Editing a nanobody against the exodeoxyribonuclease 7 small subunit

The target is the exodeoxyribonuclease 7 small subunit from Acidaminococcus.

Target sequence: MAAKKATFEDNMKRLEEIVEALESGNLPLEDTVKLYKEGMTLSAQCGAALKKVEQEVQKVTETTSGDVKLELFPEEDA

Starting nanobody, numbered sequentially along the chain: EVQLVESGGGLVQPGGSLRLSCAASGFSFSIFTMSWVRQAPGKGLEWVAVISAKGSLIDYVDSVKGRFTISRDNAKKSLYLQMNSLRAEDTAVYYCARPDPEVGNMYDPETAVRGQGTLVTVSS

Structure prediction before any mutation:
């Protein structure tokens, strides 16, 4: 079963909440560590999403320029 | 230490409504994302709904959109699920959950800390 994935915007909304909570500075250490780790995970997911967008822009640019490399995407065997 | 106690389950006819509650303790409830997950008889865990600490992110599995509403009261350390227009396929044990992003994402029911669950049966 494919797991649902948060969008980049969704992850950014949660990141903003995390930063505000950490900046308050009034949290038990265990909760602070958990929240920081969540923030690092969301940041990594946002970075991965940006890389995917970057790759898709390159693909569209190549298609617009002349359709030379349209089928160079190796992740689909069909 | 972390405790999540669900209540409000029961037997209801198709088309009926129920409101589930979850009392949280042992952690700083107001700063964490919370979710509801469910397990139908003989099935695996399914994520149902999620709400971030301040409610800036709220989402639902497609099968319950428009029928279920997740909410929270941070002052009372409580999470809620309003279930309207219930169907037989909603029959499940419903769990209050705190997602654990270290090993999964907020939509992954298997990595979340969960309570004991409350049974919802939808039957004619």
């Amino acid at each position: 079963m494919a797991a649902k994935k948060a969008t980049f915007e969704d992850n950014m909304k949660r990141l903003e909440e995390i930063v505000e909570a950490l900046e308050s500075g009034n949290l038990p250490l265990e909760d602070t560590v958990k929240l920081y780790k969540e923030g690092m995970t969301l940041s990594a997911q946002c970075g991965a999403a940006l890389k995917k967008v970057e790759q898709e822009v390159q693909k569209v640019t190549e298609t617009t320029s002349g359709d030379v490399k349209l089928e160079l995407f190796p992740e689909e065997d069909a | 230490e972390v405790q999540l106690v669900e209540s409000g389950g029961g037997l209801v006819q198709p088309g009926g409504s129920l409101r589930l509650s979850c009392a949280a303790s042992g952690f700083s409830f107001s700063i964490f994302t919370m979710s509801w997950v469910r397990q139908a008889p003989g099935k695996g865990l399914e994520w149902v709904a999620v709400i971030s600490a301040k409610g800036s992110l709220i989402d639902y599995v497609d099968s319950v959109k428009g029928r279920f509403t997740i909410s929270r009261d941070n002052a009372k350390k409580s999470l809620y699920l309003q279930m309207n227009s219930l169907r037989a396929e909603d029959t499940a044990v419903y769990y209050c959950a705190r997602p654990d992003p270290e090993v999964g994402n907020m939509y992954d029911p298997e990595t979340a800390v969960r309570g004991q669950g409350t049974l919802v049966t939808v039957s004619s």

All structures and outcomes here come from computation, and none has been measured in an experiment.

1. The first variant changes the binder's phenylalanine 32 to glutamate, serine 56 to glycine and leucine 57 to tyrosine. In the starting design, our initial baseline, Phe32 rests on target Asp31, Lys34 and Leu35, Ser56 hydrogen-bonds to target Glu17, and Leu57 touches target Asp10. Computed binding goes down. No reliable pose emerges, but an acid beside Asp31 and the missing serine hydroxyl are plausible costs.

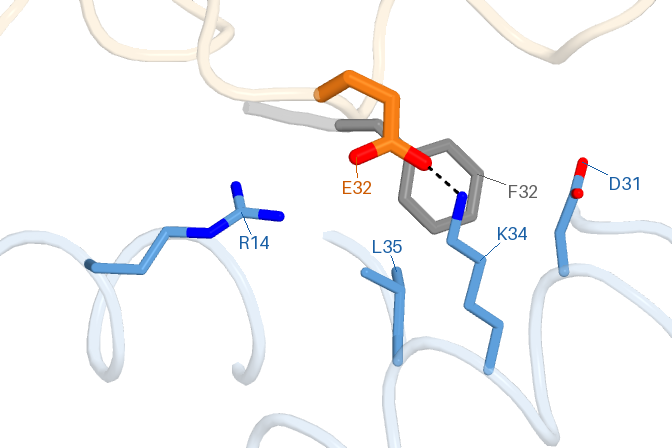
Phenylalanine 32 to glutamate, with the old side chain gray, the new one orange, and target Arg14, Asp31, Lys34 and Leu35 blue. Throughout, dashed lines are the polar contacts of just the one model drawn; only those that persist from model to model count as bonds in the text.

2. This variant changes phenylalanine 32 to tryptophan, over target Asp31, Lys34 and Leu35, and serine 52 to aspartate, replacing a hydrogen-bond partner of target Glu17. Predicted affinity decreases. The new contacts are uncertain, though Asp52 would probably repel Glu17.

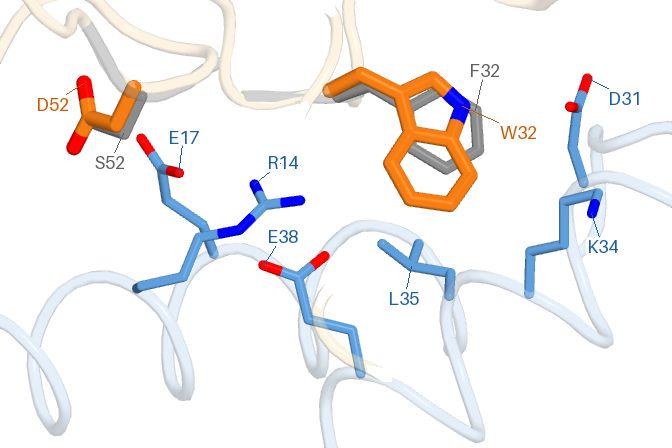
Phenylalanine 32 to tryptophan and serine 52 to aspartate, near target Arg14, Glu17, Asp31 and Leu35.

3. The edits are phenylalanine 32 to lysine, lysine 54 to glutamate and tyrosine 107 to serine. Phe32 covers the patch around target Leu35, Lys54 forms a salt bridge with target Glu20, and Tyr107 lies along the target's Lys4–Ala6 loop. Computed binding goes down sharply. The binder cannot be placed reliably, perhaps because it gives up both ring packing and a favorable charge pair.

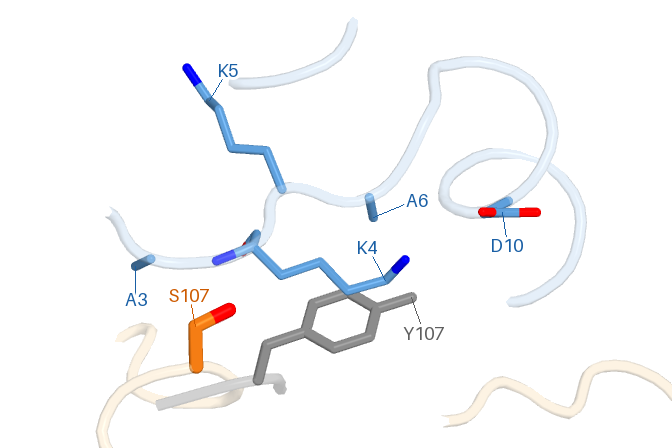
Tyrosine 107 to serine, overlaid on the baseline pose beside target Lys4, Lys5, Ala6 and Asp10.

4. Next come phenylalanine 27 to tyrosine, aspartate 59 to glycine and tyrosine 107 to leucine. Phe27 grazes target Asp31, Asp59 pairs with target Lys4 while sitting near the like-charged Asp10, and Tyr107 lines the Lys4 loop. The combination is expected to hurt badly. There is no dependable pose, but the edits at 59 and 107 may both loosen the hold on that loop.

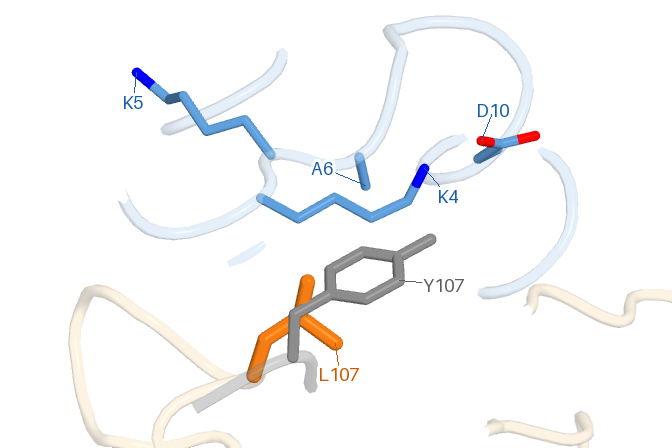
Tyrosine 107 to leucine, overlaid on the baseline pose beside target Lys4, Lys5, Ala6 and Asp10.

5. Changing aspartate 59 to tyrosine and tyrosine 107 to aspartate again replaces residues that touch target Lys4. Predicted affinity decreases steeply. The geometry is unresolved, although the original salt bridge cannot survive and Asp107 may be repelled by target Asp10.

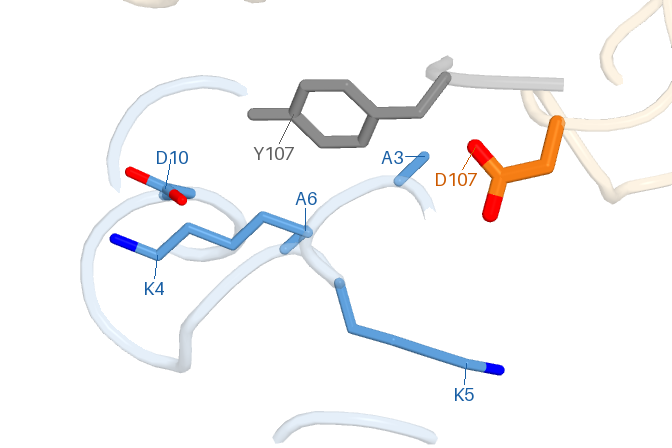
Tyrosine 107 to aspartate, with target Ala3 through Ala6 and Asp10.

6. This variant changes alanine 53 to glycine, where the backbone bonds to target Glu17, and tyrosine 107 to histidine, on the target's Lys4 loop. Computed binding is essentially unchanged, and the baseline stays. Gly53 keeps the backbone bond, while His107 touches Lys4 and Ala6 and hydrogen-bonds to the Lys4 backbone. Another polar ring can apparently stand in for tyrosine.

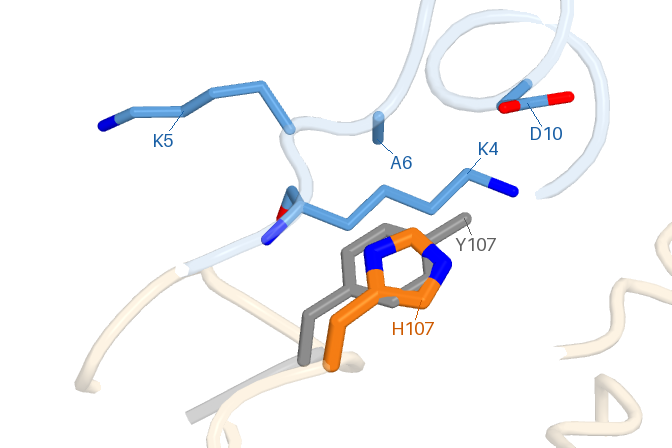
Tyrosine 107 to histidine, with target Lys4, Lys5, Ala6 and Asp10.

7. In CDR3, the edits are glutamate 102 to aspartate and methionine 106 to phenylalanine. Glu102 forms a salt bridge with target Lys37, whereas Met106 has no lasting partner. Predicted affinity increases, and this becomes the baseline. Asp102 still touches Lys37 but trades the salt bridge for a backbone hydrogen bond to target Thr41. Phe106 settles against target Ala6, Arg14 and Leu42. The rigid ring probably covers surface that methionine left unused, though neither edit is tested alone.

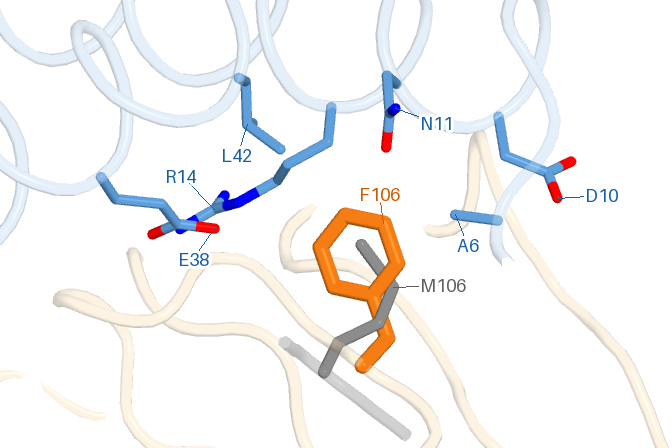
Methionine 106 to phenylalanine, among target Ala6, Arg14, Glu38 and Leu42.

8. Now the edits are phenylalanine 32 to aspartate, alanine 53 to glycine and tyrosine 107 to leucine. Phe32 sits by target Leu35, Ala53 bonds to target Glu17, and Tyr107 in this baseline also hydrogen-bonds to target Asp10. Computed binding goes down. Asp32 gains a salt bridge with target Lys34, but Leu107 cannot bond to Asp10, and binder Phe106 leaves target Arg14 and Leu42. Those losses seem to outweigh the new charge pair.

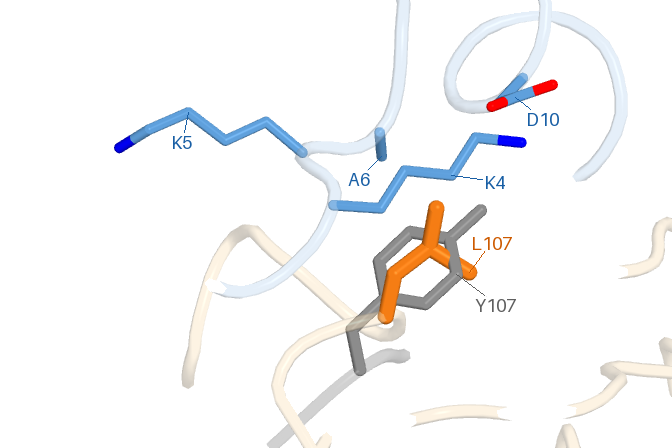
Tyrosine 107 to leucine, with target Lys4, Lys5, Ala6 and Asp10.

9. This variant changes threonine 33 to isoleucine, serine 56 to phenylalanine and glycine 104 to glutamate. Thr33 and Ser56 hydrogen-bond to target Arg14 and Glu17 respectively, and Gly104 skims target Thr41, Leu42 and Gln45. Predicted affinity decreases greatly. Ile33 and Phe56 replace side-chain hydrogen bonds with packing, the binder shifts, and contacts with target Lys34 and Glu38 are lost. Greasy bulk seems a poor substitute for hydroxyls facing charged residues.

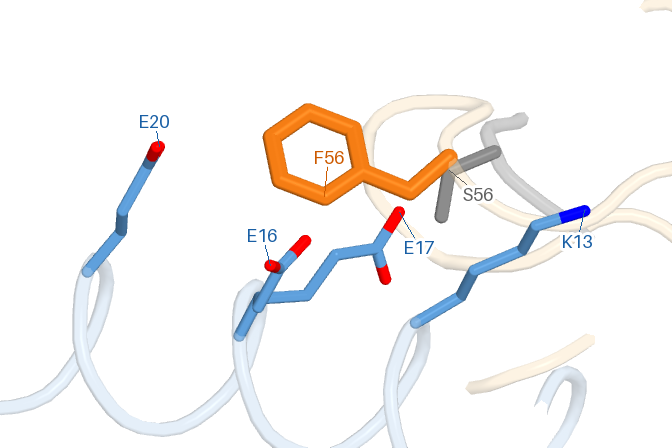
Serine 56 to phenylalanine, with target Lys13, Glu16, Glu17 and Glu20.

10. The edits are phenylalanine 27 to tyrosine, glycine 104 to arginine and tyrosine 107 to phenylalanine. Phe27 and Gly104 only brush the target, while Tyr107 bonds to its Asp10. Together the edits are expected to hurt. Phe107 keeps the loop packing but loses that bond, and the Arg104 backbone bonds to target Gln45. Either the missing hydroxyl or the bulk at 104 could be responsible.

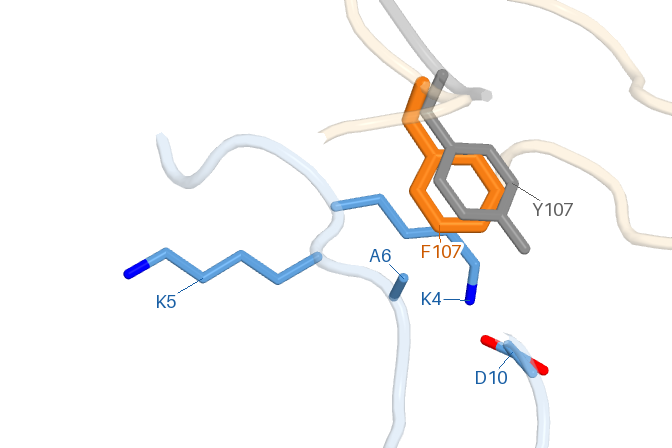
Tyrosine 107 to phenylalanine, with target Lys4, Lys5, Ala6 and Asp10.

11. Next come isoleucine 31 to valine, glycine 55 to leucine and leucine 57 to valine. Ile31 rests on target Leu27 and Leu35, Gly55 grazes target Glu17, and Leu57 meets target Asp10. Computed binding goes up, giving a new baseline. Both valines keep their predecessors' contacts, and Val31 adds target Ala21. Binder Ser56 now touches target Lys13, although Tyr107 loses its bond to Asp10. The shorter side chains may let the binder seat more snugly.

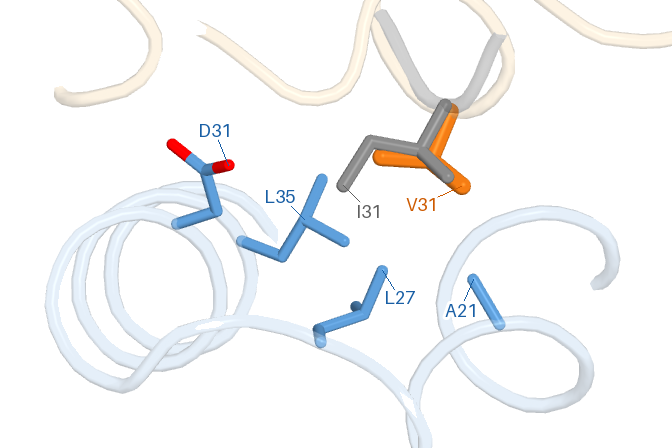
Isoleucine 31 to valine, with target Ala21, Leu27, Asp31 and Leu35.

12. This variant changes valine 31 to isoleucine, alanine 53 to glycine and serine 56 to alanine. Val31 sits against target Ala21, Leu27 and Leu35, and the others bond to target Glu17. Predicted affinity decreases sharply. Ile31 and Gly53 preserve their contacts, but Ala56 loses the side-chain bond to Glu17 and the contact with target Lys13, making it the likeliest cause.

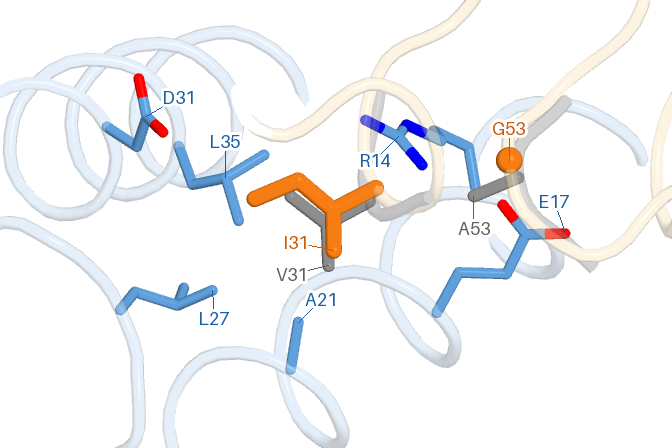
Valine 31 to isoleucine and alanine 53 to glycine, with target Arg14, Glu17, Ala21, Leu27 and Leu35.

13. The edits are phenylalanine 32 to aspartate, valine 57 to threonine and phenylalanine 106 to tyrosine. On the target, Phe32 covers the Leu35 patch, Val57 touches Asp10, and Phe106 now lies against Arg14 and Glu38. Computed binding goes down a long way. Tyr106 hydrogen-bonds to Glu38, but Asp32 sits near that same acid, and binder Ser56 loses its backbone bond to target Glu17. Charge repulsion probably contributes.

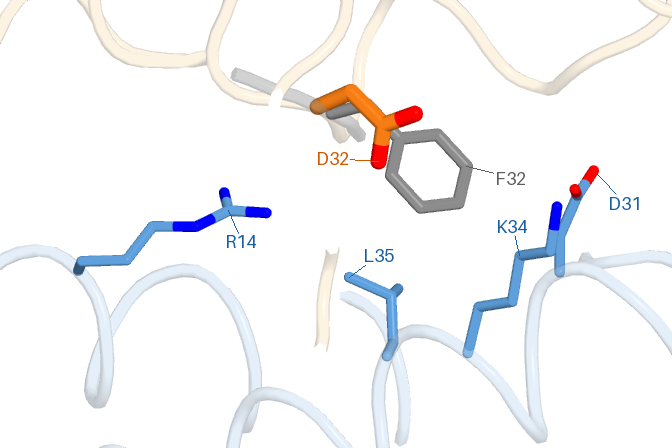
Phenylalanine 32 to aspartate, with target Arg14, Asp31, Lys34 and Leu35.

14. Here valine 31 to isoleucine, beside target Ala21, Leu27 and Leu35, is paired with tyrosine 107 to leucine, on the target's Lys4–Ala6 loop. The pair is expected to hurt considerably. Ile31 keeps the same partners, while Leu107 no longer reaches Ala6. A flat ring may fit this loop better than a branched chain.

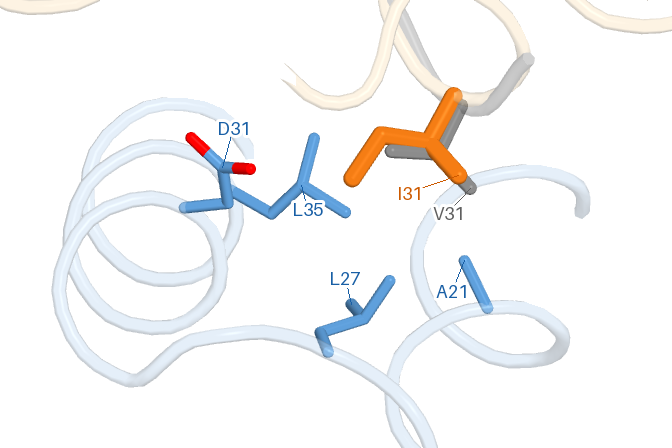
Valine 31 to isoleucine, with target Ala21, Leu27, Asp31 and Leu35.

15. This variant changes phenylalanine 32 to histidine and tyrosine 107 to threonine, replacing the rings on the target's Leu35 patch and Lys4 loop. Predicted affinity decreases markedly. His32 exchanges its packing for a hydrogen bond to target Asp31, and Thr107 reaches only Lys4. Threonine is probably too short to cover the loop.

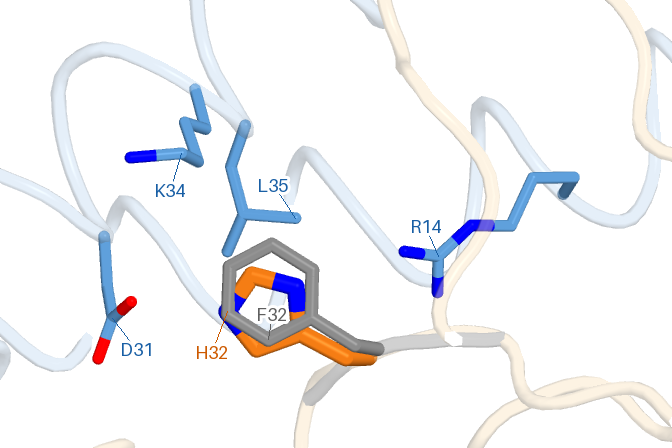
Phenylalanine 32 to histidine, with target Arg14, Asp31, Lys34 and Leu35.

16. The edits are valine 31 to isoleucine, valine 57 to leucine and phenylalanine 106 to methionine. On the target, Val31 touches Ala21, Leu27 and Leu35, Val57 touches Asp10, and Phe106 touches Arg14 and Glu38. Computed binding goes down. Leu57 adds target Lys13, but Ile31 leaves Ala21 and Leu27, and Met106 keeps only Arg14. Reduced packing is a reasonable explanation.

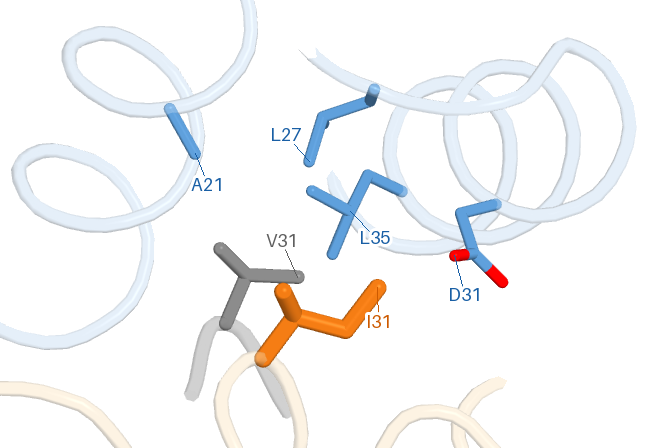
Valine 31 to isoleucine, beside target Ala21, Leu27, Asp31 and Leu35.

17. Next come phenylalanine 27 to leucine, alanine 53 to phenylalanine and tyrosine 107 to leucine. The old residues respectively graze the target's Asp31, bond to its Glu17 and line its Lys4 loop. Predicted affinity decreases steeply. No trustworthy pose is found, but a ring at 53 might crowd Glu17, and every variant with Leu107 has fared poorly.

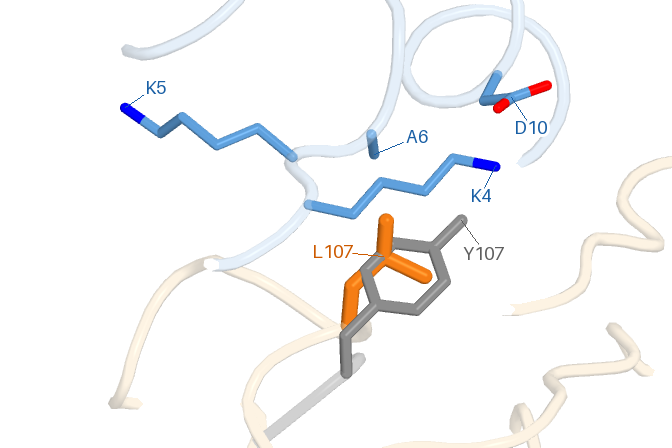
Tyrosine 107 to leucine, with target Lys4, Lys5, Ala6 and Asp10.

18. This variant changes valine 31 to isoleucine, phenylalanine 32 to asparagine and serine 52 to threonine. Val31 and Phe32 share the target's Leu35 patch, and Ser52 bonds to target Glu17. The edits are expected to help, and the variant becomes the baseline. Thr52 keeps that bond and adds packing against target Arg14, while binder Leu55 and Ser56 gain hydrogen bonds to target Glu17 and the Lys13 backbone respectively. Asn32 makes little contact, and binder Thr33 loses its bond to Arg14. A tighter CDR2 seems to more than repay a looser CDR1.

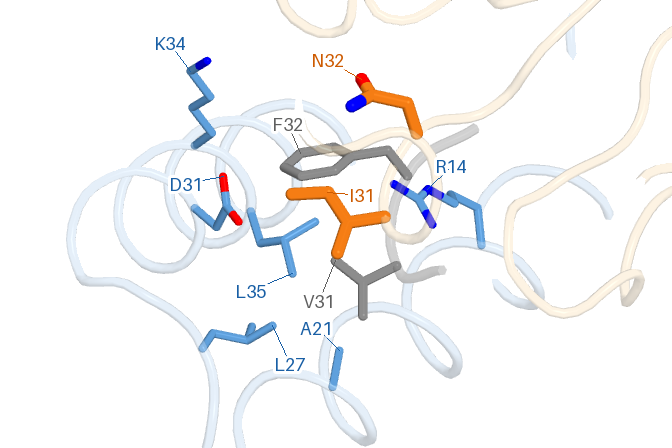
Valine 31 to isoleucine and phenylalanine 32 to asparagine, with target Arg14, Asp31, Lys34 and Leu35.

19. The edits are threonine 52 to isoleucine and glycine 104 to tyrosine. Thr52 engages target Arg14 and Glu17, and the Gly104 backbone now bonds to target Gln45. Computed binding goes down sharply. The pose is too uncertain to read, but isoleucine has no hydroxyl for Glu17, and tyrosine may not fit where glycine did.

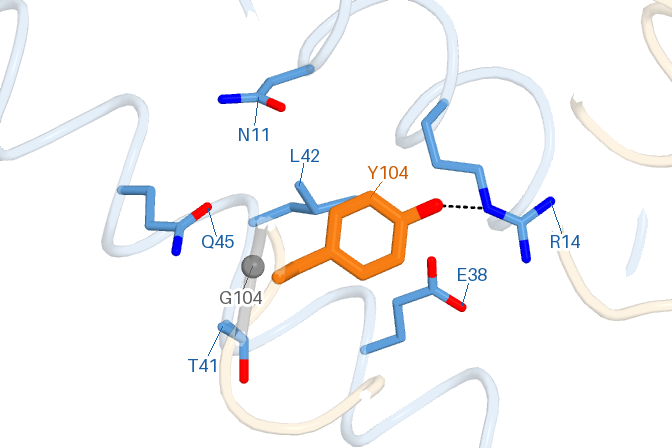
Glycine 104 to tyrosine, with target Glu38, Thr41, Leu42 and Gln45.

The best design is variant 18, with predicted binding far better than the start: EVQLVESGGGLVQPGGSLRLSCAASGFSFSINTMSWVRQAPGKGLEWVAVITAKLSVIDYVDSVKGRFTISRDNAKKSLYLQMNSLRAEDTAVYYCARPDPDVGNFYDPETAVRGQGTLVTVSS

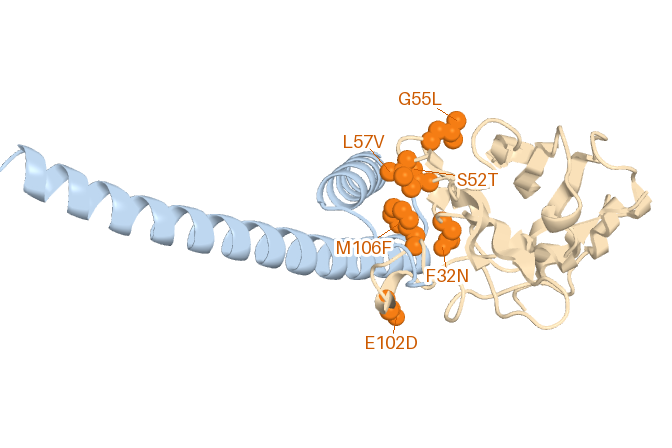
The final complex, with the target pale blue, the binder pale orange and side chains that differ from the start as orange spheres.

This design carries Asn32, Thr52, Leu55, Val57, Asp102 and Phe106. Because the edits came in groups, lessons about single positions are inferences. The predictions favor a CDR2 that surrounds target Glu17 with backbone hydrogen bonds and small hydroxyl side chains at 52 and 56, flanked by salt bridges from Lys54 to target Glu20 and Asp59 to target Lys4. In CDR3 they favor phenylalanine at 106 against target Arg14, and a polar ring at 107 along the target's Lys4 loop. Position 31 takes valine or isoleucine against target Leu35, depending on its neighbors, and 32 can do without its ring. The predictions argue against charges at 32, bulk at 104, nonaromatic residues at 107, and losing the hydroxyl at 52 or 56.